# Side-chain swaps in a minibinder against a CBS domain-containing protein

The target was a CBS domain-containing protein from Alphaproteobacteria.

Target sequence: MTIAAILQERDHEIVHCTPGTSVGDAARLLAERRIGALPVMAAPDGGTSGAVQGIFSERDLLYCLAHEGVAVLDRPVAEVMTSPVISVRRDTAVLDALALMTEQRVRHLPVLEGDGGDGVLVGFLSIGDLVKYRLEKMEREAEAMREYIRSA

Starting binder sequence: LKEIIRNFLIVMPIYLFLTDGVSDDDDLIDGNVHYTKKEREKKFNLIIEVFLLELLVYEIKEKKEKKHN

The two are predicted to dock like this:
């Protein structure tokens, strides 16, 4: 079971920002879209064709507010974002992606496609997305196992 | 058997991490996944149930193989 299956079930645009986006504007975007993180993309048109330069998260926001106060809201996200980016591919197993998140203590993984070192962003998944998918599969597996046990 | 144990060891720590605290968990406000305390307890029980069911299925298959050998 791979990341590709989760991406196929989702029909979401990838909400992102640019390196020059202010921390305040990024925070507003996080709140308005009710998401925990934004991939920071180099593309000036806001598309997904540019390289992912970093991730700006609610944790990054809290950290920078705690250390610099409200003045940080005027700074570009490029100065406070998490980089370099830890990513996965469409063919990465869901359980391997979950293990990676735990091992590296990250809550979001960009999904990149391409082998040129400048992979195209094709997905952006939270730990919650992966856990939800895994749990839904587990419910189906439990039902199948119960049926197998009854017929044994 | 190793696969059953491996999958449990991957999933259980992640779930325990997600159930720590109520409002400080990014997954509670992260897009499409919002879990109440009752929902988290139900999902924990599901993880345990799947693990136990996998062990039972494994034992049934082992018993059938030994009976035919």
């Amino acid at each position: 079971m791979t990341i590709a299956a989760i991406l196929q079930e989702r029909d979401h645009e990838i909400v992102h920002c640019t390196p020059g986006t202010s921390v305040g504007d990024a925070a507003r975007l996080l709140a308005e879209r009710r998401i925990g993180a934004l991939p920071v993309m180099a593309a000036p048109d806001g598309g997904t064709s540019g390289a992912v330069q970093g991730i700006f998260s609610e944790r990054d926001l809290l950290y920078c507010l705690a250390h610099e106060g409200v003045a940080v809201l005027d700074r570009p996200v490029a100065e406070v974002m998490t980089s370099p980016v830890i990513s996965v591919r469409r063919d990465t197993a869901v359980l391997d992606a979950l293990a990676l998140m735990t091992e590296q203590r990250v809550r979001h993984l960009p999904v990149l496609e391409g082998d040129g070192g400048d992979g195209v962003l094709v997905g952006f998944l939270s730990i919650g997305d992966l856990v939800k998918y895994r749990l839904e599969k587990m419910e189906r597996e439990a039902e199948a196992m119960r049926e197998y046990i009854r017929s044994a | 058997l190793k696969e059953i144990i491996r999958n449990f060891l991957i999933v259980m720590p992640i779930y325990l991490f997600l159930t720590d605290g109520v409002s400080d968990d990014d997954d509670l406000i992260d897009g499409n996944v919002h879990y109440t305390k009752k929902e988290r307890e139900k999902k924990f029980n599901l993880i345990i149930e799947v693990f136990l069911l996998e062990l039972l299925v494994y034992e049934i298959k082992e018993k059938k193989e030994k009976k035919h050998n």

All structures and binding outcomes here were computed from modelled complexes, and none was measured.

## The binder's second helix and the loop after its first

The first candidate carried L46K, which the model suggested left affinity lower than at the start. In the binder's second helix, L46 had rested against target M138 and E139, whereas the lysine version could not be placed reliably. Losing a nonpolar partner for M138 probably outweighed any attraction to E139. The starting sequence remained the working design.

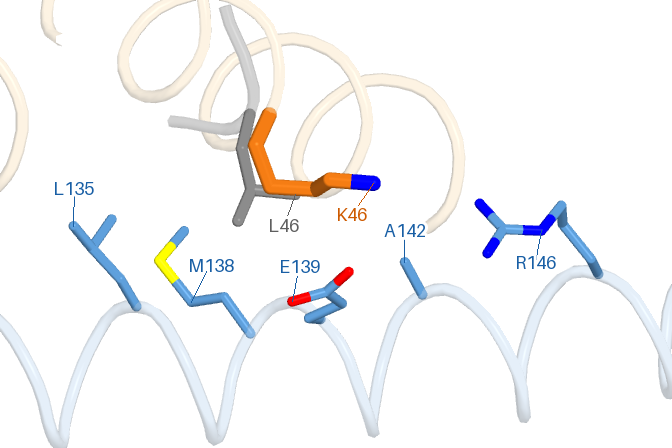
L46K near target L135, M138, E139, A142 and R146, with the old side chain in gray, the new one in orange and target residues in blue. Throughout, dashed lines are the polar contacts of just the one model drawn; the description keeps to bonds found in a majority of the models.

With D20E included, the binder was predicted to outbind the working design. Neither acid made a lasting target contact from this loop position, although binder Y15 now met target L135. The longer side chain may have helped indirectly, but the contacts did not show how. D20E was carried forward.

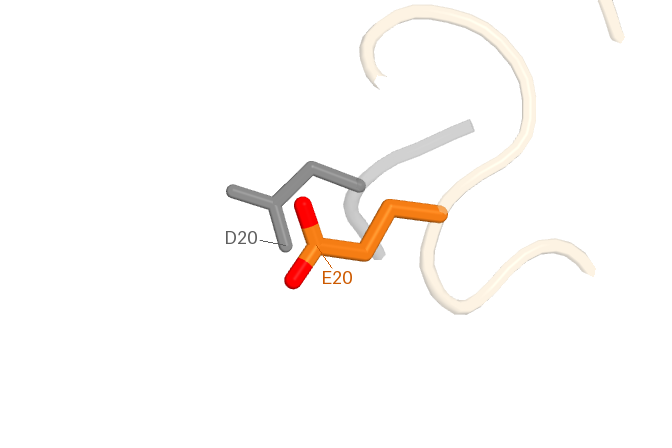
D20E in the binder, with no target residue close enough to be drawn.

Pairing N7L with V57Y was, in terms of predicted binding, a large step backward. N7, in the binder's first helix, had touched target L95, while V57, in the second, had nestled among target M145, Y148 and I149. No trustworthy bound arrangement emerged afterward. Tyrosine may have crowded that site, but neither swap could be blamed alone, and both were dropped.

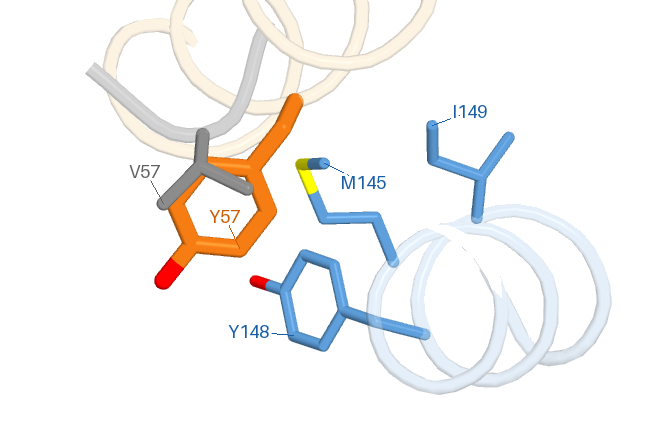
V57Y beside target M145, Y148 and I149.

What V57M did to modelled binding was reduce it. Methionine kept valine's target partners, M145, Y148 and I149, and binder K64 gained a hydrogen bond to Y148. However, binder I60 parted from target I149 and A152, and binder K61 from target Y148. Compact valine may have let this end of the helix lie closer, and it was retained.

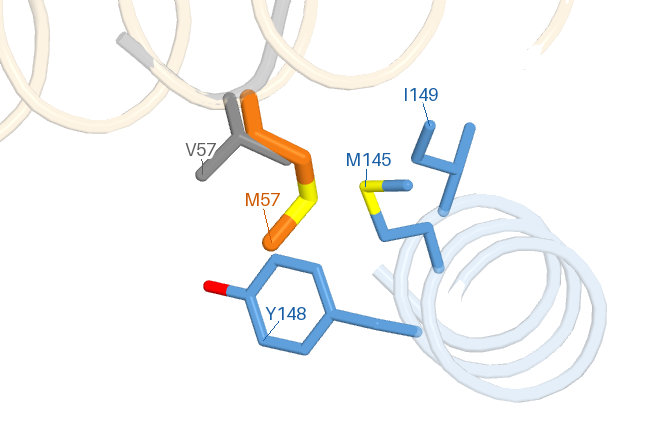
V57M among target M145, Y148 and I149.

The candidate bearing V50M was expected to stick to the target worse than the working design. Valine had touched target M138, and methionine also reached E141, A142 and M145. In the first helix, binder I14 gained target V131, R134 and L135, but binder R6, N7 and I10 lost target D96, L95 and A99, respectively. Extra bulk on one helix may have unsettled the other.

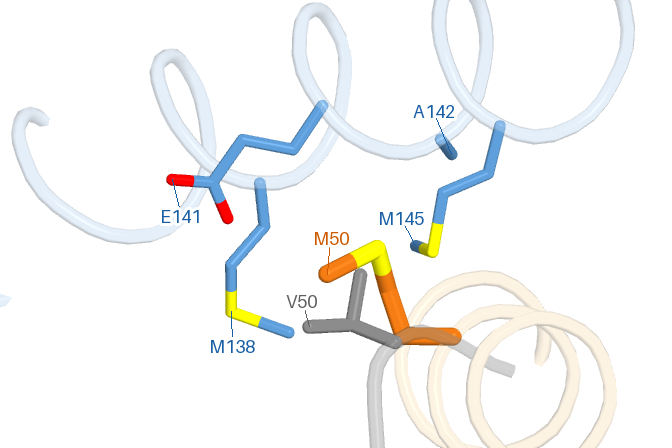
V50M facing target M138, E141, A142 and M145.

## The binder's first strand and the margins of the interface

With I29V, the modelled binder held the target about as firmly. Neither residue at this strand position kept in steady touch with the target. Binder I14 traded target I127 for V131 and binder F17 picked up I127, while binder N7 and I10 lost target L95 and A99. Trimming a methyl group preserved the branched, nonpolar character, but the swap was not adopted.

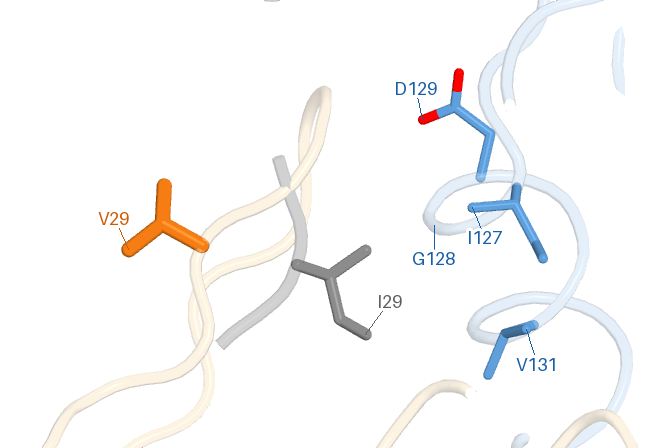
I29V near target I127, G128, D129 and V131.

For I29D, the model suggested lower affinity than before. Aspartate likewise had no regular target partner, so contacts did not explain the decline. Isoleucine and valine both suit strands, whereas charged aspartate generally does not, which suggested a cost to the binder's own fold.

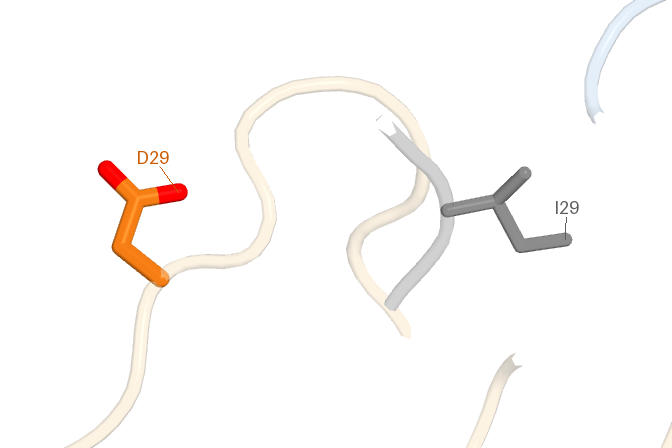
I29D, with the old binder laid onto the new pose and no target residue near enough to be drawn.

With E41K and I48V included, predicted binding tracked the working design closely. Both sat in the second helix without consistently engaging the target, which may be why a charge reversal and a smaller side chain were tolerated. Binder F17 gained target I127, while binder N7, I10 and Y15 lost target L95, A99 and L135. Neither swap was kept.

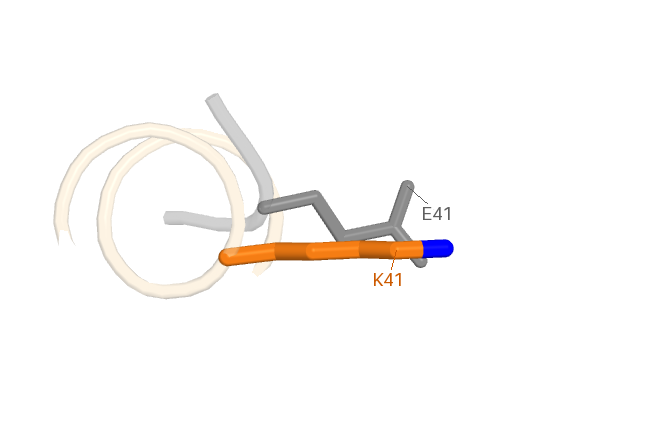
E41K in the binder, with no target residue within drawing range.

## The target-facing sides of both helices

In terms of computed binding, F17Y was a step backward. In the first helix, F17 had leaned against target R107. Tyrosine preserved that contact and added hydrogen bonds to target R59 and R107. A hydroxyl must shed water to enter an interface, and the new bonds may not have repaid that cost.

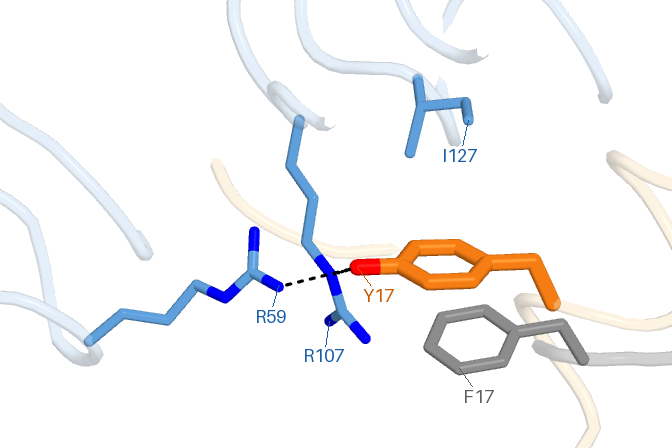
F17Y beside target R59, R107 and I127.

The effect of L46F on predicted binding was to reduce it. The ring retained target M138 and E139 and added A142, while binder Y15 slipped off target L135. Taken with L46K, this suggested a site suited to a medium-sized aliphatic side chain, so leucine stayed.

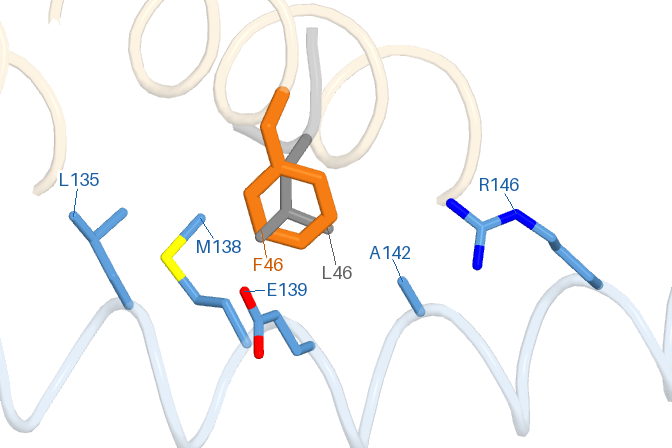
L46F near target L135, M138, E139, A142 and R146.

The candidate bearing I10K was predicted to stick about as well as the working design. Isoleucine had covered target L98 and A99, whereas lysine lay against L95. Binder R6 lost its salt bridge to target D96, and binder N7 and I14 left target L95 and I127. In possible compensation, binder P13 reached target L98, and I14 reached target V131 and R134. The swap was set aside.

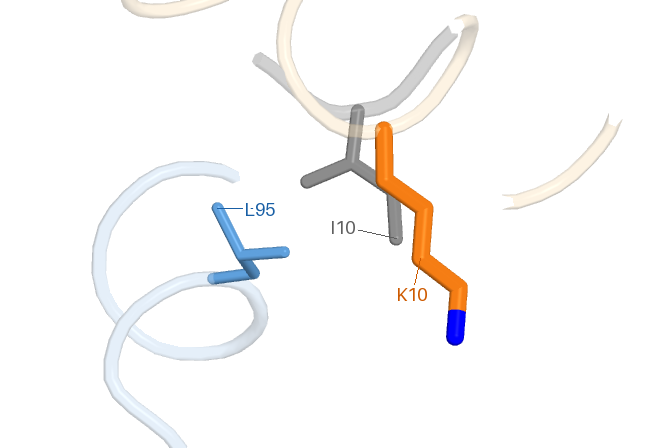
I10K beside target L95, with the old binder laid onto the new pose.

With E49T and L53M, the binder held the target about as firmly in the model. Threonine gave up the salt bridge to target R146, while methionine kept target A142, M145 and R146 and extended to I149. Binder L18 also met target G128, and binder N32 gained backbone hydrogen bonds with target D129 and K132. Gains may have offset the loss, and the working design stood.

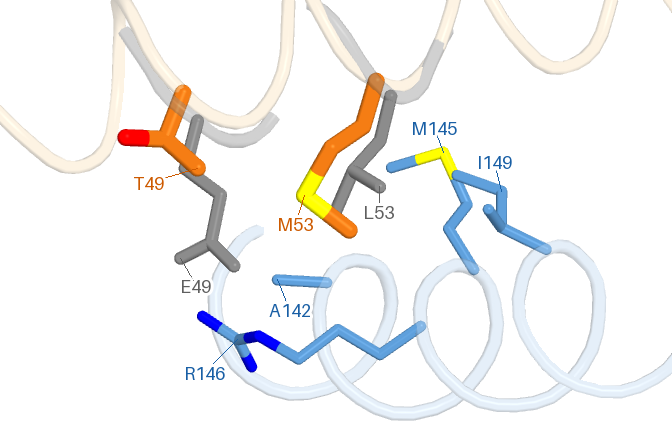
L53M and E49T facing target A142, M145, R146 and I149.

## The binder's strand region and flanking helices

N32G, the model suggested, left affinity roughly where it was. In the loop between the binder's strands, asparagine had only grazed target D129, and glycine made no persistent contact. The side chain apparently contributed little in this setting, and the swap was not taken up.

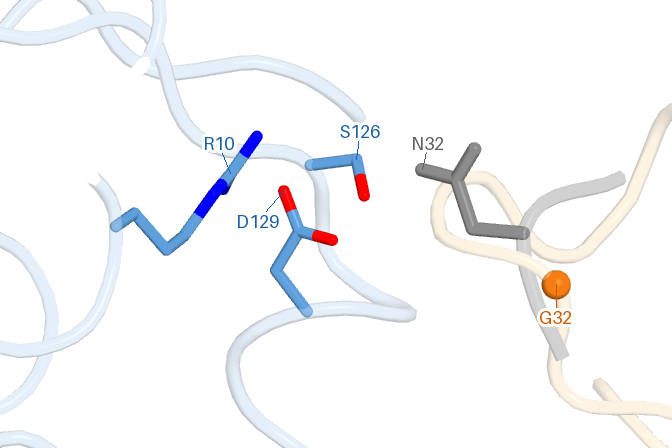
N32G near target R10, S126 and D129.

With I10F and Y15Q included, the binder was expected to underperform the working design. Position 10 lost target L98 and A99 without finding a stable replacement, and position 15 exchanged target L135 for a glancing touch on L95. The binder shifted, separating its R6, N7 and I14 from target D96, L95 and L98. Reshaping the first helix's nonpolar face probably spoiled its fit, though either swap could have been responsible.

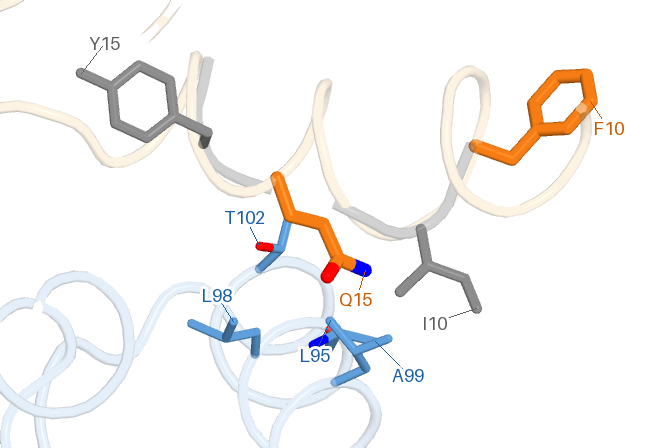
Y15Q and I10F near target L95, L98, A99 and T102, with the old binder laid onto the new pose.

Combining Y35W with L56K was, in terms of predicted binding, a large improvement. On the second strand, tyrosine had touched target L135, and the broader tryptophan spanned both K132 and L135. In the second helix, lysine kept leucine's contact with target I149, presumably through its carbon chain. Binder I14 also gained target M101, T102 and V131. The ring's wider coverage was a plausible contributor, but neither swap was tested alone. Both entered the working design.

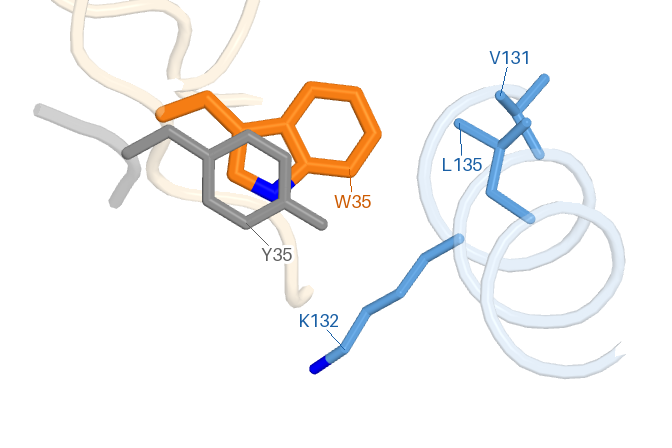
Y35W beside target V131, K132 and L135.

## The binder's first helix around target I127

What L18F did to modelled binding was essentially nothing. Phenylalanine sat against target I127, G128 and V131, just as leucine had. Binder D30 lost its hydrogen bonds to target S126 and the G128 backbone, along with its close fit against G128, at no evident net cost. Leucine was retained.

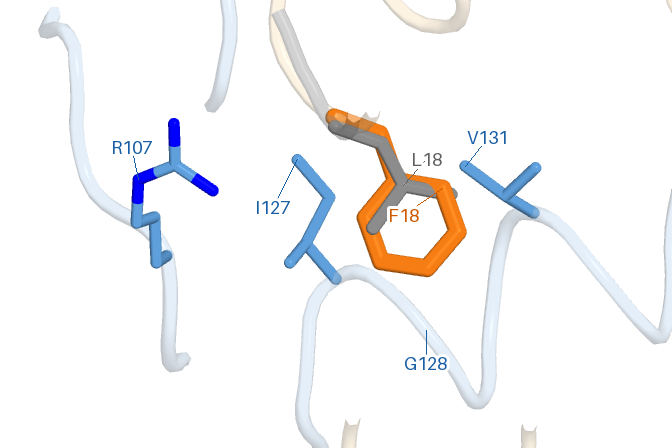
L18F near target R107, I127, G128 and V131.

The candidate bearing L18M was predicted to stick about as well as the working design. Methionine covered the same target residues, I127, G128 and V131. This patch seemed to accept nonpolar side chains of quite different shapes, and the working design was unchanged.

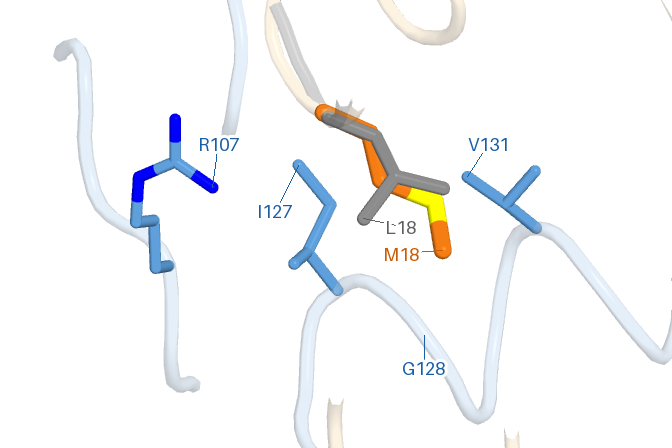
L18M near target R107, I127, G128 and V131.

With I14F and F17M, the modelled binder held the target far less firmly. Position 14 kept target L98 and T102 but lost M101, I127 and V131. F17 had fitted against target R105, V106, R107 and I127, with a backbone hydrogen bond to R107, whereas methionine merely brushed T102, R107 and I127. Binder E20 lost its salt bridge to target R105, and binder Y15 left target L135. Crowding at 14, the missing ring at 17 or both could have been the cause, and the pair was discarded.

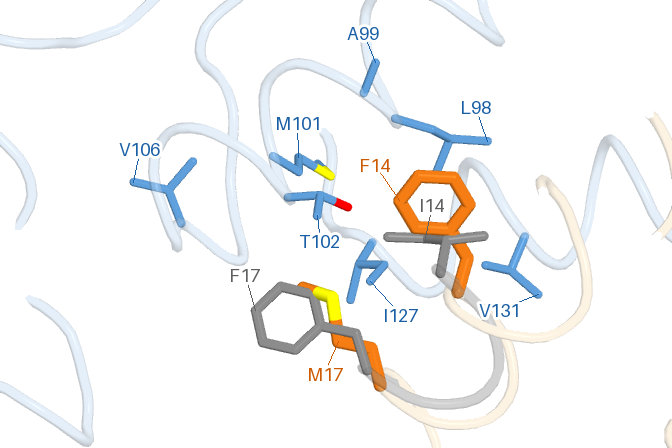
I14F and F17M among target L98, M101, T102, V106, I127 and V131.

For I14A, the model suggested higher affinity than before. Isoleucine had touched target L98, M101, T102, I127 and V131, while alanine reached only L98, and binder Y15 lost target L135. These contacts did not explain the gain. Alanine favors helices, and its small size may have let this one settle with less strain. The swap was kept.

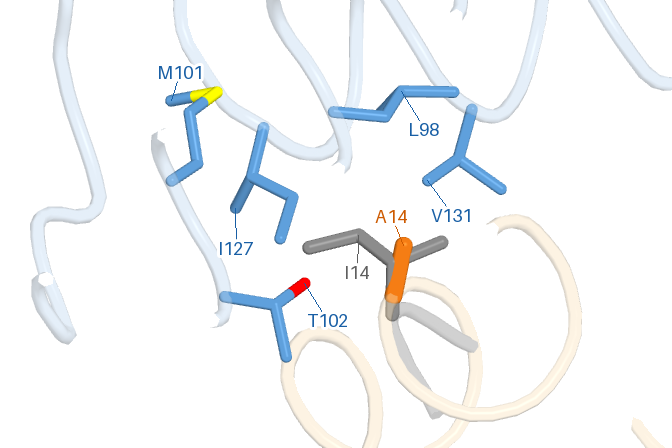
I14A facing target L98, M101, T102, I127 and V131.

## The interface as a whole

The best design combined I14A, D20E, Y35W and L56K. It was predicted to bind far better than the start, and its interface was modelled with confidence.

Final binder sequence: LKEIIRNFLIVMPAYLFLTEGVSDDDDLIDGNVHWTKKEREKKFNLIIEVFLLELKVYEIKEKKEKKHN

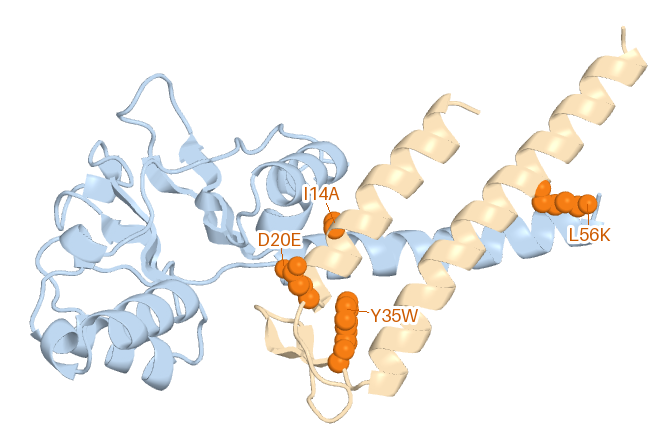
The whole final complex, with the target in pale blue, the binder in pale orange and the side chains that differ from the start as orange spheres.

The predictions favored a largely nonpolar face along the target helix running from I127 to I149. Binder L46, I47, V50, L53, V57 and I60 lined it, with leucine preferred at 46 and compact valines at 50 and 57. Binder W35, over target K132 and L135, was favored together with K56.

In the binder's first helix, they favored a small alanine at 14 against target L98 and phenylalanine at 17 against target R105 to R107 and I127. Leucine, methionine or phenylalanine served at 18. Glutamate was preferred to aspartate at 20, where it ultimately paired with target R105. Binder R6, D30 and E49 supplied other polar links, though each was lost in some candidate without a net predicted penalty.

The predictions argued against larger side chains at binder positions 46, 50 and 57, lysine at 46, aspartate at 29 and a ring hydroxyl at 17, as well as I10F with Y15Q and I14F with F17M. Overall, they appeared to favor side chains that fitted their sites over those that simply reached more of the target.